# Mutations in a minibinder against a MarR family regulator

An arginine stood on a helix of the target, a MarR family DNA-binding transcriptional regulator from Paenibacillaceae, with a valine one turn before it and a glutamate one turn after.

Target sequence: MKKPSIGKMLSYVHRINQKELAGILKPFDIGGGGHHSYLKAILSNPGLNQDQLTNEVKFDKATTTRCVKQLEEAGYVYRSVDARDRRSYLLYPTQKAKDFEPVLKRILDEFSLQMTNCLSESDKQQFADLLKKIYDSKQG

Starting three-helix minibinder: PTAEAYIDYLKRFYAFFKKQGQTEHGEVYLRAAEIVAERGLSAAEGFALLFRMLDEHAAEVRRRQ

Backbone model:
Amino acid sequence: MKKPSIGKMLSYVHRINQKELAGILKPFDIGGGGHHSYLKAILSNPGLNQDQLTNEVKFDKATTTRCVKQLEEAGYVYRSVDARDRRSYLLYPTQKAKDFEPVLKRILDEFSLQMTNCLSESDKQQFADLLKKIYDSKQG
Amino acid sequence: PTAEAYIDYLKRFYAFFKKQGQTEHGEVYLRAAEIVAERGLSAAEGFALLFRMLDEHAAEVRRRQ
Repeated sequence: MKKPSIGKMLSYVHRINQKELAGILKPFDIGGGGHHSYLKAILSNPGLNQDQLTNEVKFDKATTTRCVKQLEEAGYVYRSVDARDRRSYLLYPTQKAKDFEPVLKRILDEFSLQMTNCLSESDKQQFADLLKKIYDSKQG
Repeated sequence: PTAEAYIDYLKRFYAFFKKQGQTEHGEVYLRAAEIVAERGLSAAEGFALLFRMLDEHAAEVRRRQ
């Protein structure tokens, strides 16, 4: 009945949600595999290098490199040489990304509302509070 | 985004909500797509309309609770 661990259940729900969200974002040329998370991080923190971005989004370096390249090709991100370290690049949102930001925020909000639609309002609130506790403990 | 991308997005989100059994919520997206097409709205006008319609729908749902 409750055979899967919390970790297995979180992983499963995350994969399903990412697949569905990728389909919704496809008309905007935002790919799957967490591309929206990278775009959000760059919009919130312009000027991160790739190592900082990897740490912010909590994926691996290879995923970061691939997603940044794809966001750059789609016109959402540009890079600039770091004046402090010329072998490093700083990542910035384009005007296309900035114009898209309020739409992206609303899409993510609408999607998030449906993630817990099987729960009562009181259970939604309790789940959100507990999840935030765990989330905050991981933010450093 | 283009008007075409916007309409495609609306249809995808409609399909997503319908699949989830949230047909009433999803129909807000479908109705927005119809209005955009009928009136020839830009993507920017369409997003403004959609966000207002979503807020109105959410308020309606809260009143029924």

All structures and binding outcomes here came from computation, and none was measured. Each step was compared with the working design, the best up to that point.

## Step 1: phenylalanine in place of Arg12, leucine in place of Phe51

The binder's Arg12 hydrogen-bonded to the target's Gly23 backbone and lay against Lys26 and Pro27; Phe51 touched target Val103 and Arg106. The variant was expected to be a far weaker binder. It could not be placed reliably, and neither mutation could be blamed alone.

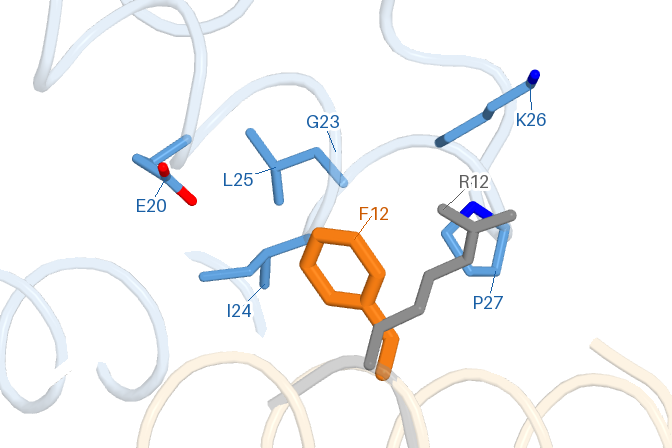
Phenylalanine (orange) in place of Arg12 (gray), overlaid on the earlier pose near target Gly23, Lys26 and Pro27 (blue). In every panel, a dashed line is a polar contact in that particular model; only those that persist from model to model count as bonds in the text.

## Step 2: arginine in place of Phe16

Phe16, on the binder's first helix, contacted target Glu20, Ile24, Phe111 and Gln114. Arginine was expected to give a weaker binder. Its pose was uncertain, but charge probably suited this partly nonpolar patch poorly.

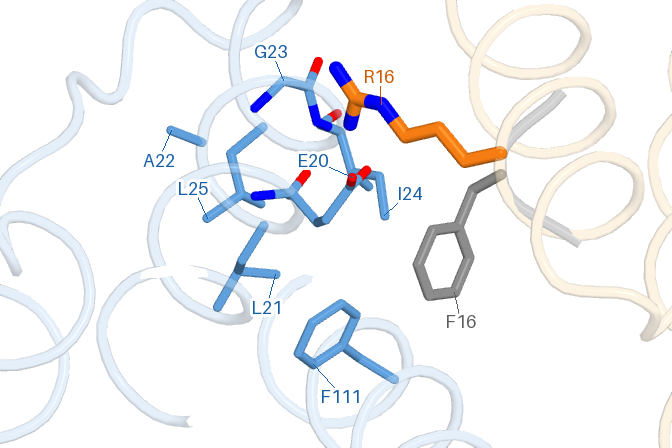
Arginine in place of Phe16, overlaid on the earlier pose near target Glu20, Ile24 and Phe111.

## Step 3: isoleucine in place of Ala5, serine in place of Arg12

Both original residues touched target Pro27, and Arg12 also bonded to Gly23. A weaker binder was expected, with no dependable pose. Losing that backbone bond may have mattered, though neither mutation was isolated.

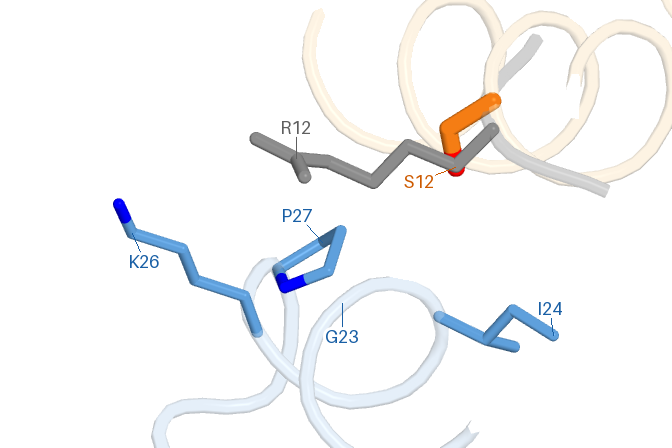
Serine in place of Arg12, overlaid on the earlier pose near target Gly23 and Pro27.

## Step 4: tryptophan in place of Phe47

On the binder's third helix, Phe47 met target Phe28 and Val103. This variant was expected to be a weaker binder. No trustworthy placement showed whether the larger ring was too bulky.

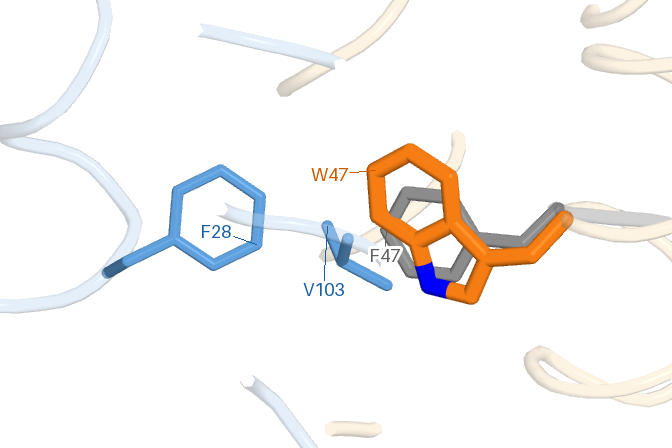
Tryptophan in place of Phe47, with target Phe28 and Val103.

## Step 5: leucine in place of Phe47

Leucine replaced the same ring beside target Phe28 and Val103. The expectation was again a weaker binder, unexplained for want of a reliable pose. The start remained the working design.

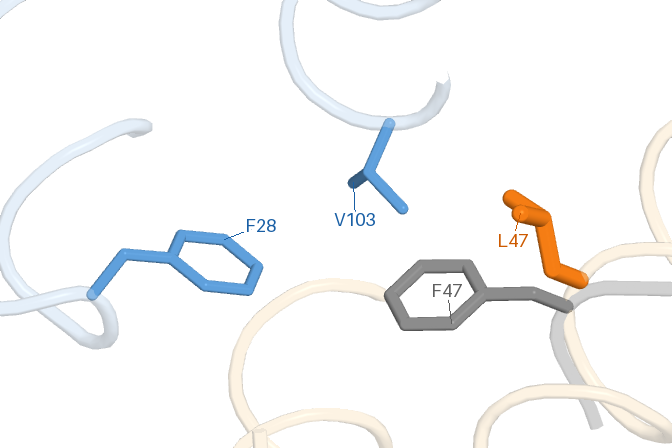
Leucine in place of Phe47, with target Phe28 and Val103.

## Step 6: methionine in place of Phe13

Phe13, on the binder's first helix, rested against target Ile24, Ile107, Glu110 and Phe111. Methionine was expected to make a far stronger binder and was carried forward. It retained only Ile24, so the contacts did not explain the gain; perhaps a flexible chain fitted more easily than a rigid ring.

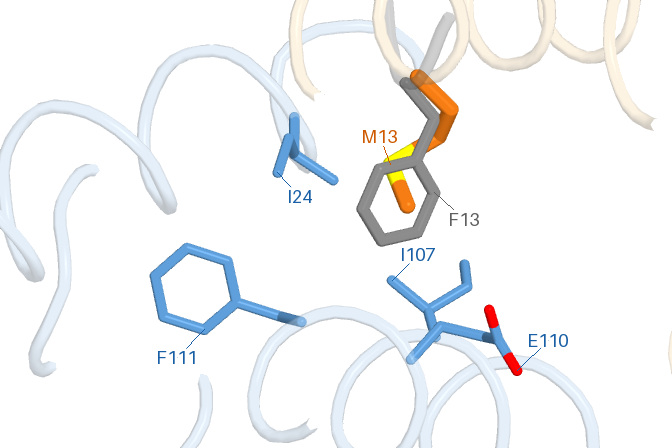
Methionine in place of Phe13, with target Ile24, Ile107, Glu110 and Phe111.

## Step 7: glutamate in place of Phe51

The binder's Phe51 lay on target Val103 and Arg106. A far stronger binder was expected, and glutamate joined the working design. It formed a salt bridge with Arg106, the likely source of the gain. Packing also shifted: binder Tyr6 and Tyr9 reached target Val103, while Phe47 left target Phe28.

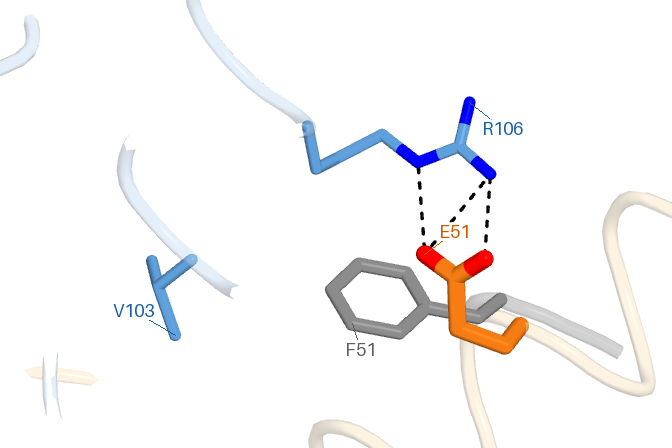
Glutamate in place of Phe51, with target Val103 and Arg106.

## Step 8: valine in place of Pro1

Pro1, in the binder's opening loop, touched target Phe28. Valine was expected to give a comparable binder and was not kept. It reached target Phe100 as well, apparently to little effect.

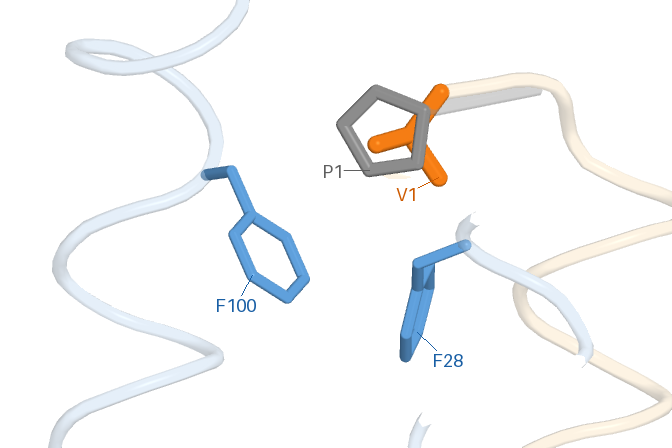
Valine in place of Pro1, with target Phe28 and Phe100.

## Step 9: tyrosine in place of Leu54

Leu54, on the binder's third helix, leaned on target Arg106. The variant was expected to be a weaker binder. Tyrosine kept that contact and hydrogen-bonded to target Glu110, so the contacts left the loss unexplained. Accommodating the ring may have cost more than the bond returned.

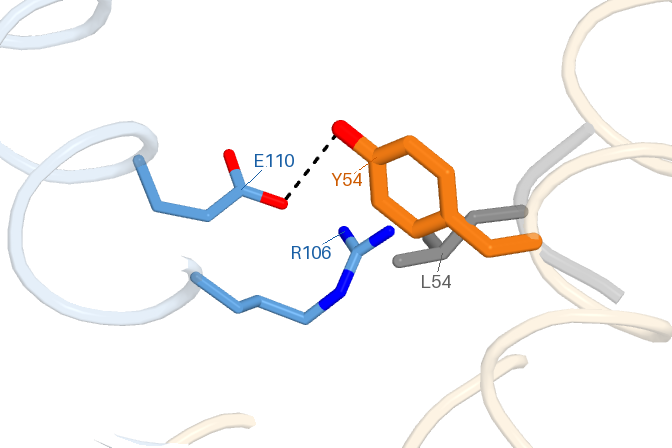
Tyrosine in place of Leu54, with target Arg106 and Glu110.

## Step 10: leucine in place of Phe17, arginine in place of His25

Both binder residues met target Glu110, Phe17 through packing and the second helix's His25 through a hydrogen bond. The pair was expected to yield a stronger binder, and both were kept. Leu17 touched target Glu110 and Gln114, while Arg25 formed a salt bridge with Glu110 despite the nearby positive charge of target Arg106. Charge pairing plausibly helped, but neither mutation was tested alone.

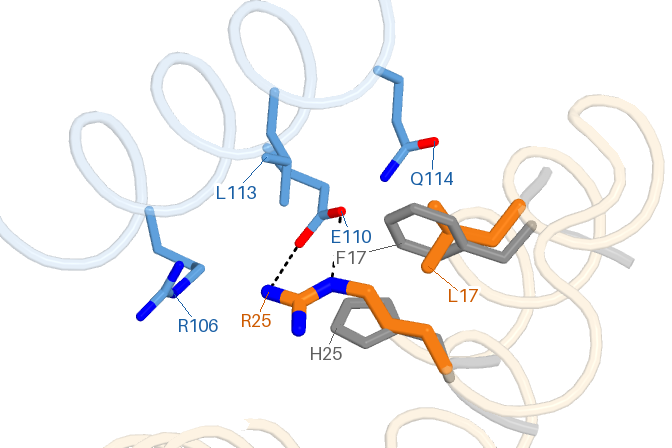
Leucine in place of Phe17 and arginine in place of His25, with target Arg106, Glu110 and Gln114.

## Step 11: leucine in place of Glu51

The binder's Glu51 held the salt bridge to target Arg106. With leucine, a weaker binder was expected. It only grazed the arginine, supporting the inference that negative charge mattered here.

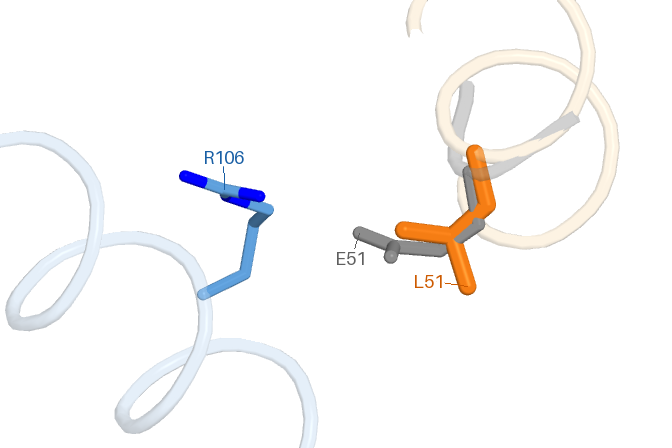
Leucine in place of Glu51, with target Arg106.

## Step 12: valine in place of Ala5

Ala5, early in the binder's first helix, sat against target Pro27 and Phe28. Valine was expected to make a similarly strong binder. Its extra bulk found no new partners, and alanine stayed.

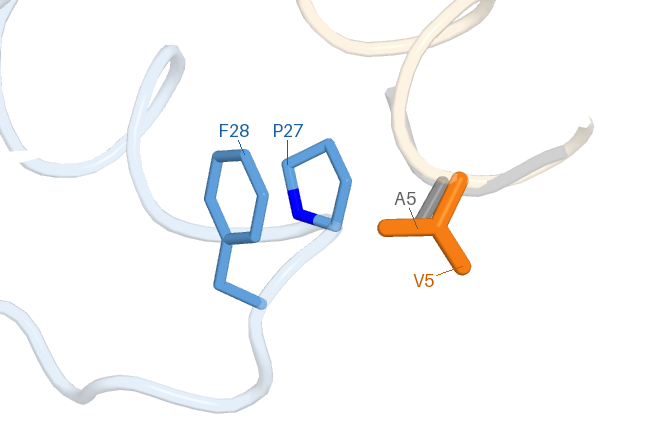
Valine in place of Ala5, with target Pro27 and Phe28.

## Step 13: isoleucine in place of Tyr9, arginine in place of Phe16

Binder Tyr9 covered target Ile24, Phe28 and Ile107; Phe16 met target Glu20, Phe111 and Gln114. The result was expected to be a far weaker binder. Ile9 retained only Phe28, while Arg16 paired with Glu20 and touched Phe111. Binder Ala5 and Asp8 lost target Pro27, and Arg12 lost its backbone bond. Removing both rings probably loosened the first helix's fit, although Tyr9's share was not isolated.

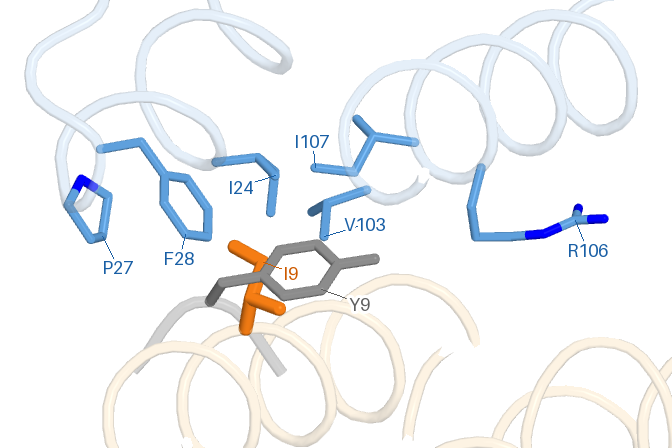
Isoleucine in place of Tyr9, with target Ile24, Phe28 and Ile107.

## Step 14: histidine in place of Gln20

Gln20, late in the binder's first helix, contacted target Gln114. An about equally strong binder was expected. Histidine hydrogen-bonded to target Glu20 and Gln114, perhaps merely replacing bonds to water, and was not retained.

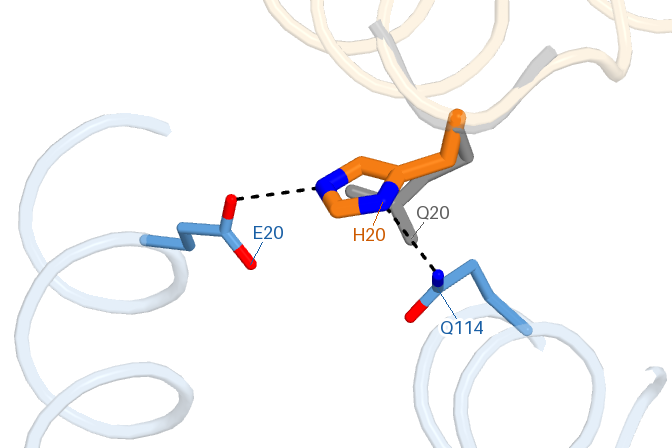
Histidine in place of Gln20, with target Glu20 and Gln114.

## Step 15: serine in place of Gln20

Serine shortened the same side chain beside target Gln114. Expected binding was essentially unchanged, so glutamine stayed. Serine just brushed target Gln114 and Asn117, suggesting that this position contributed little.

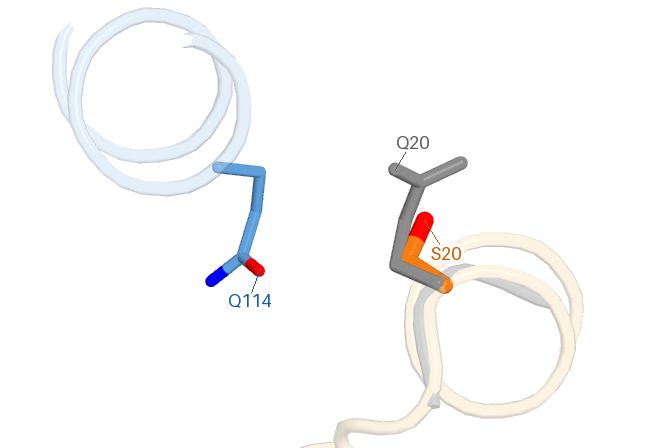
Serine in place of Gln20, with target Gln114.

## Step 16: arginine in place of Ala5, valine in place of Phe47

Binder Ala5 touched target Pro27 and Phe28, while Phe47 now lay on target Pro102 and Val103. The variant was expected to be a comparable binder and was set aside. Arg5 bonded to the Pro27 backbone and formed a salt bridge with target Asp29; Val47 kept only Pro102. Gains and losses may have cancelled.

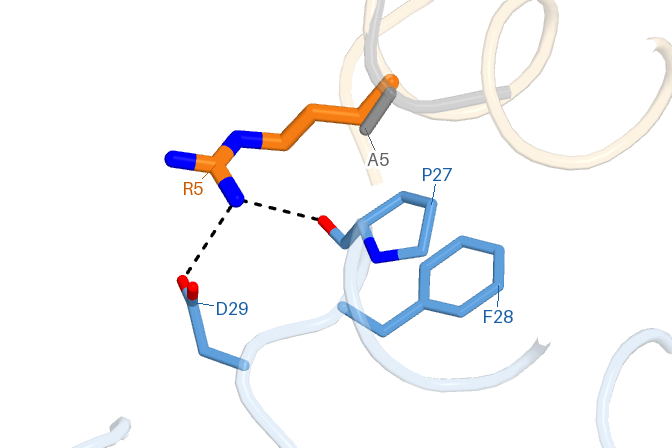
Arginine in place of Ala5, with target Pro27, Phe28 and Asp29.

## Step 17: isoleucine in place of Phe47, aspartate in place of Glu51

Binder Phe47 contacted target Pro102 and Val103, and Glu51 paired with target Arg106. A binder of similar strength was expected, and neither mutation was adopted. The replacements preserved those interactions, probably explaining the tolerance.

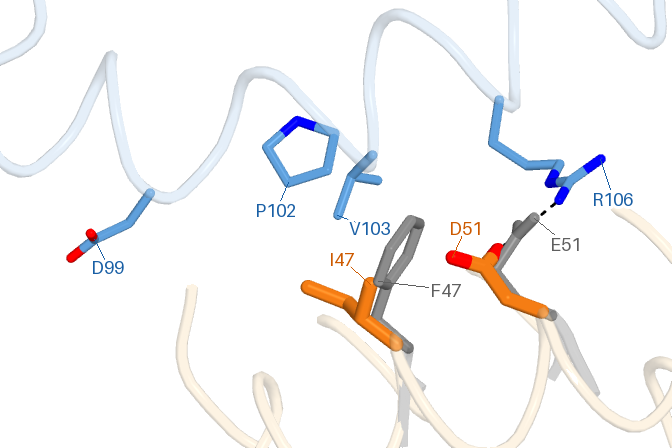
Isoleucine in place of Phe47 and aspartate in place of Glu51, with target Pro102, Val103 and Arg106.

## The best design and what the target favored

The design from step 10, carrying Met13, Leu17, Arg25 and Glu51, ranked best and was expected to be a far stronger binder than the start.

Final sequence: PTAEAYIDYLKRMYAFLKKQGQTERGEVYLRAAEIVAERGLSAAEGFALLERMLDEHAAEVRRRQ

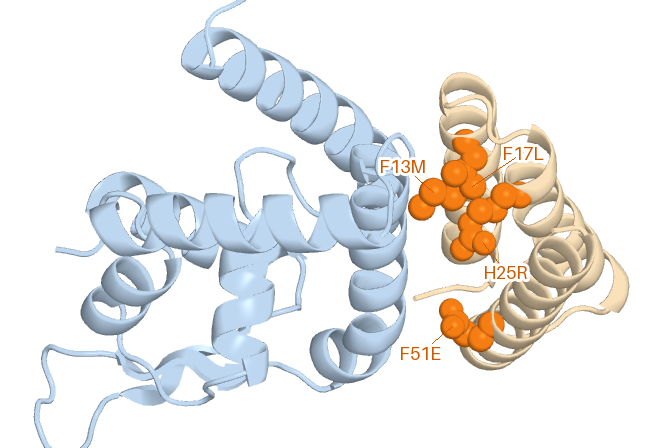
The final complex, with the target pale blue, the binder pale orange and side chains differing from the start as orange spheres.

Against the target's nonpolar Ile24, Phe28, Ile107 and Phe111, the predictions favored flexible methionine at binder position 13, flanked by aromatic Phe16 and, less certainly, Tyr9. They favored an acid at position 51 opposite target Arg106, and Leu17 together with Arg25 around target Glu110. Binder Arg12 seemed worth retaining for its backbone bond, although it was never changed alone.

Binder positions 1, 5 and 20 allowed some variation. Position 47 depended on context: tryptophan and leucine lowered predicted binding early, whereas valine and isoleucine were tolerated later alongside other mutations. The predictions argued against arginine at 16, tyrosine at 54 and a nonpolar side chain at 51.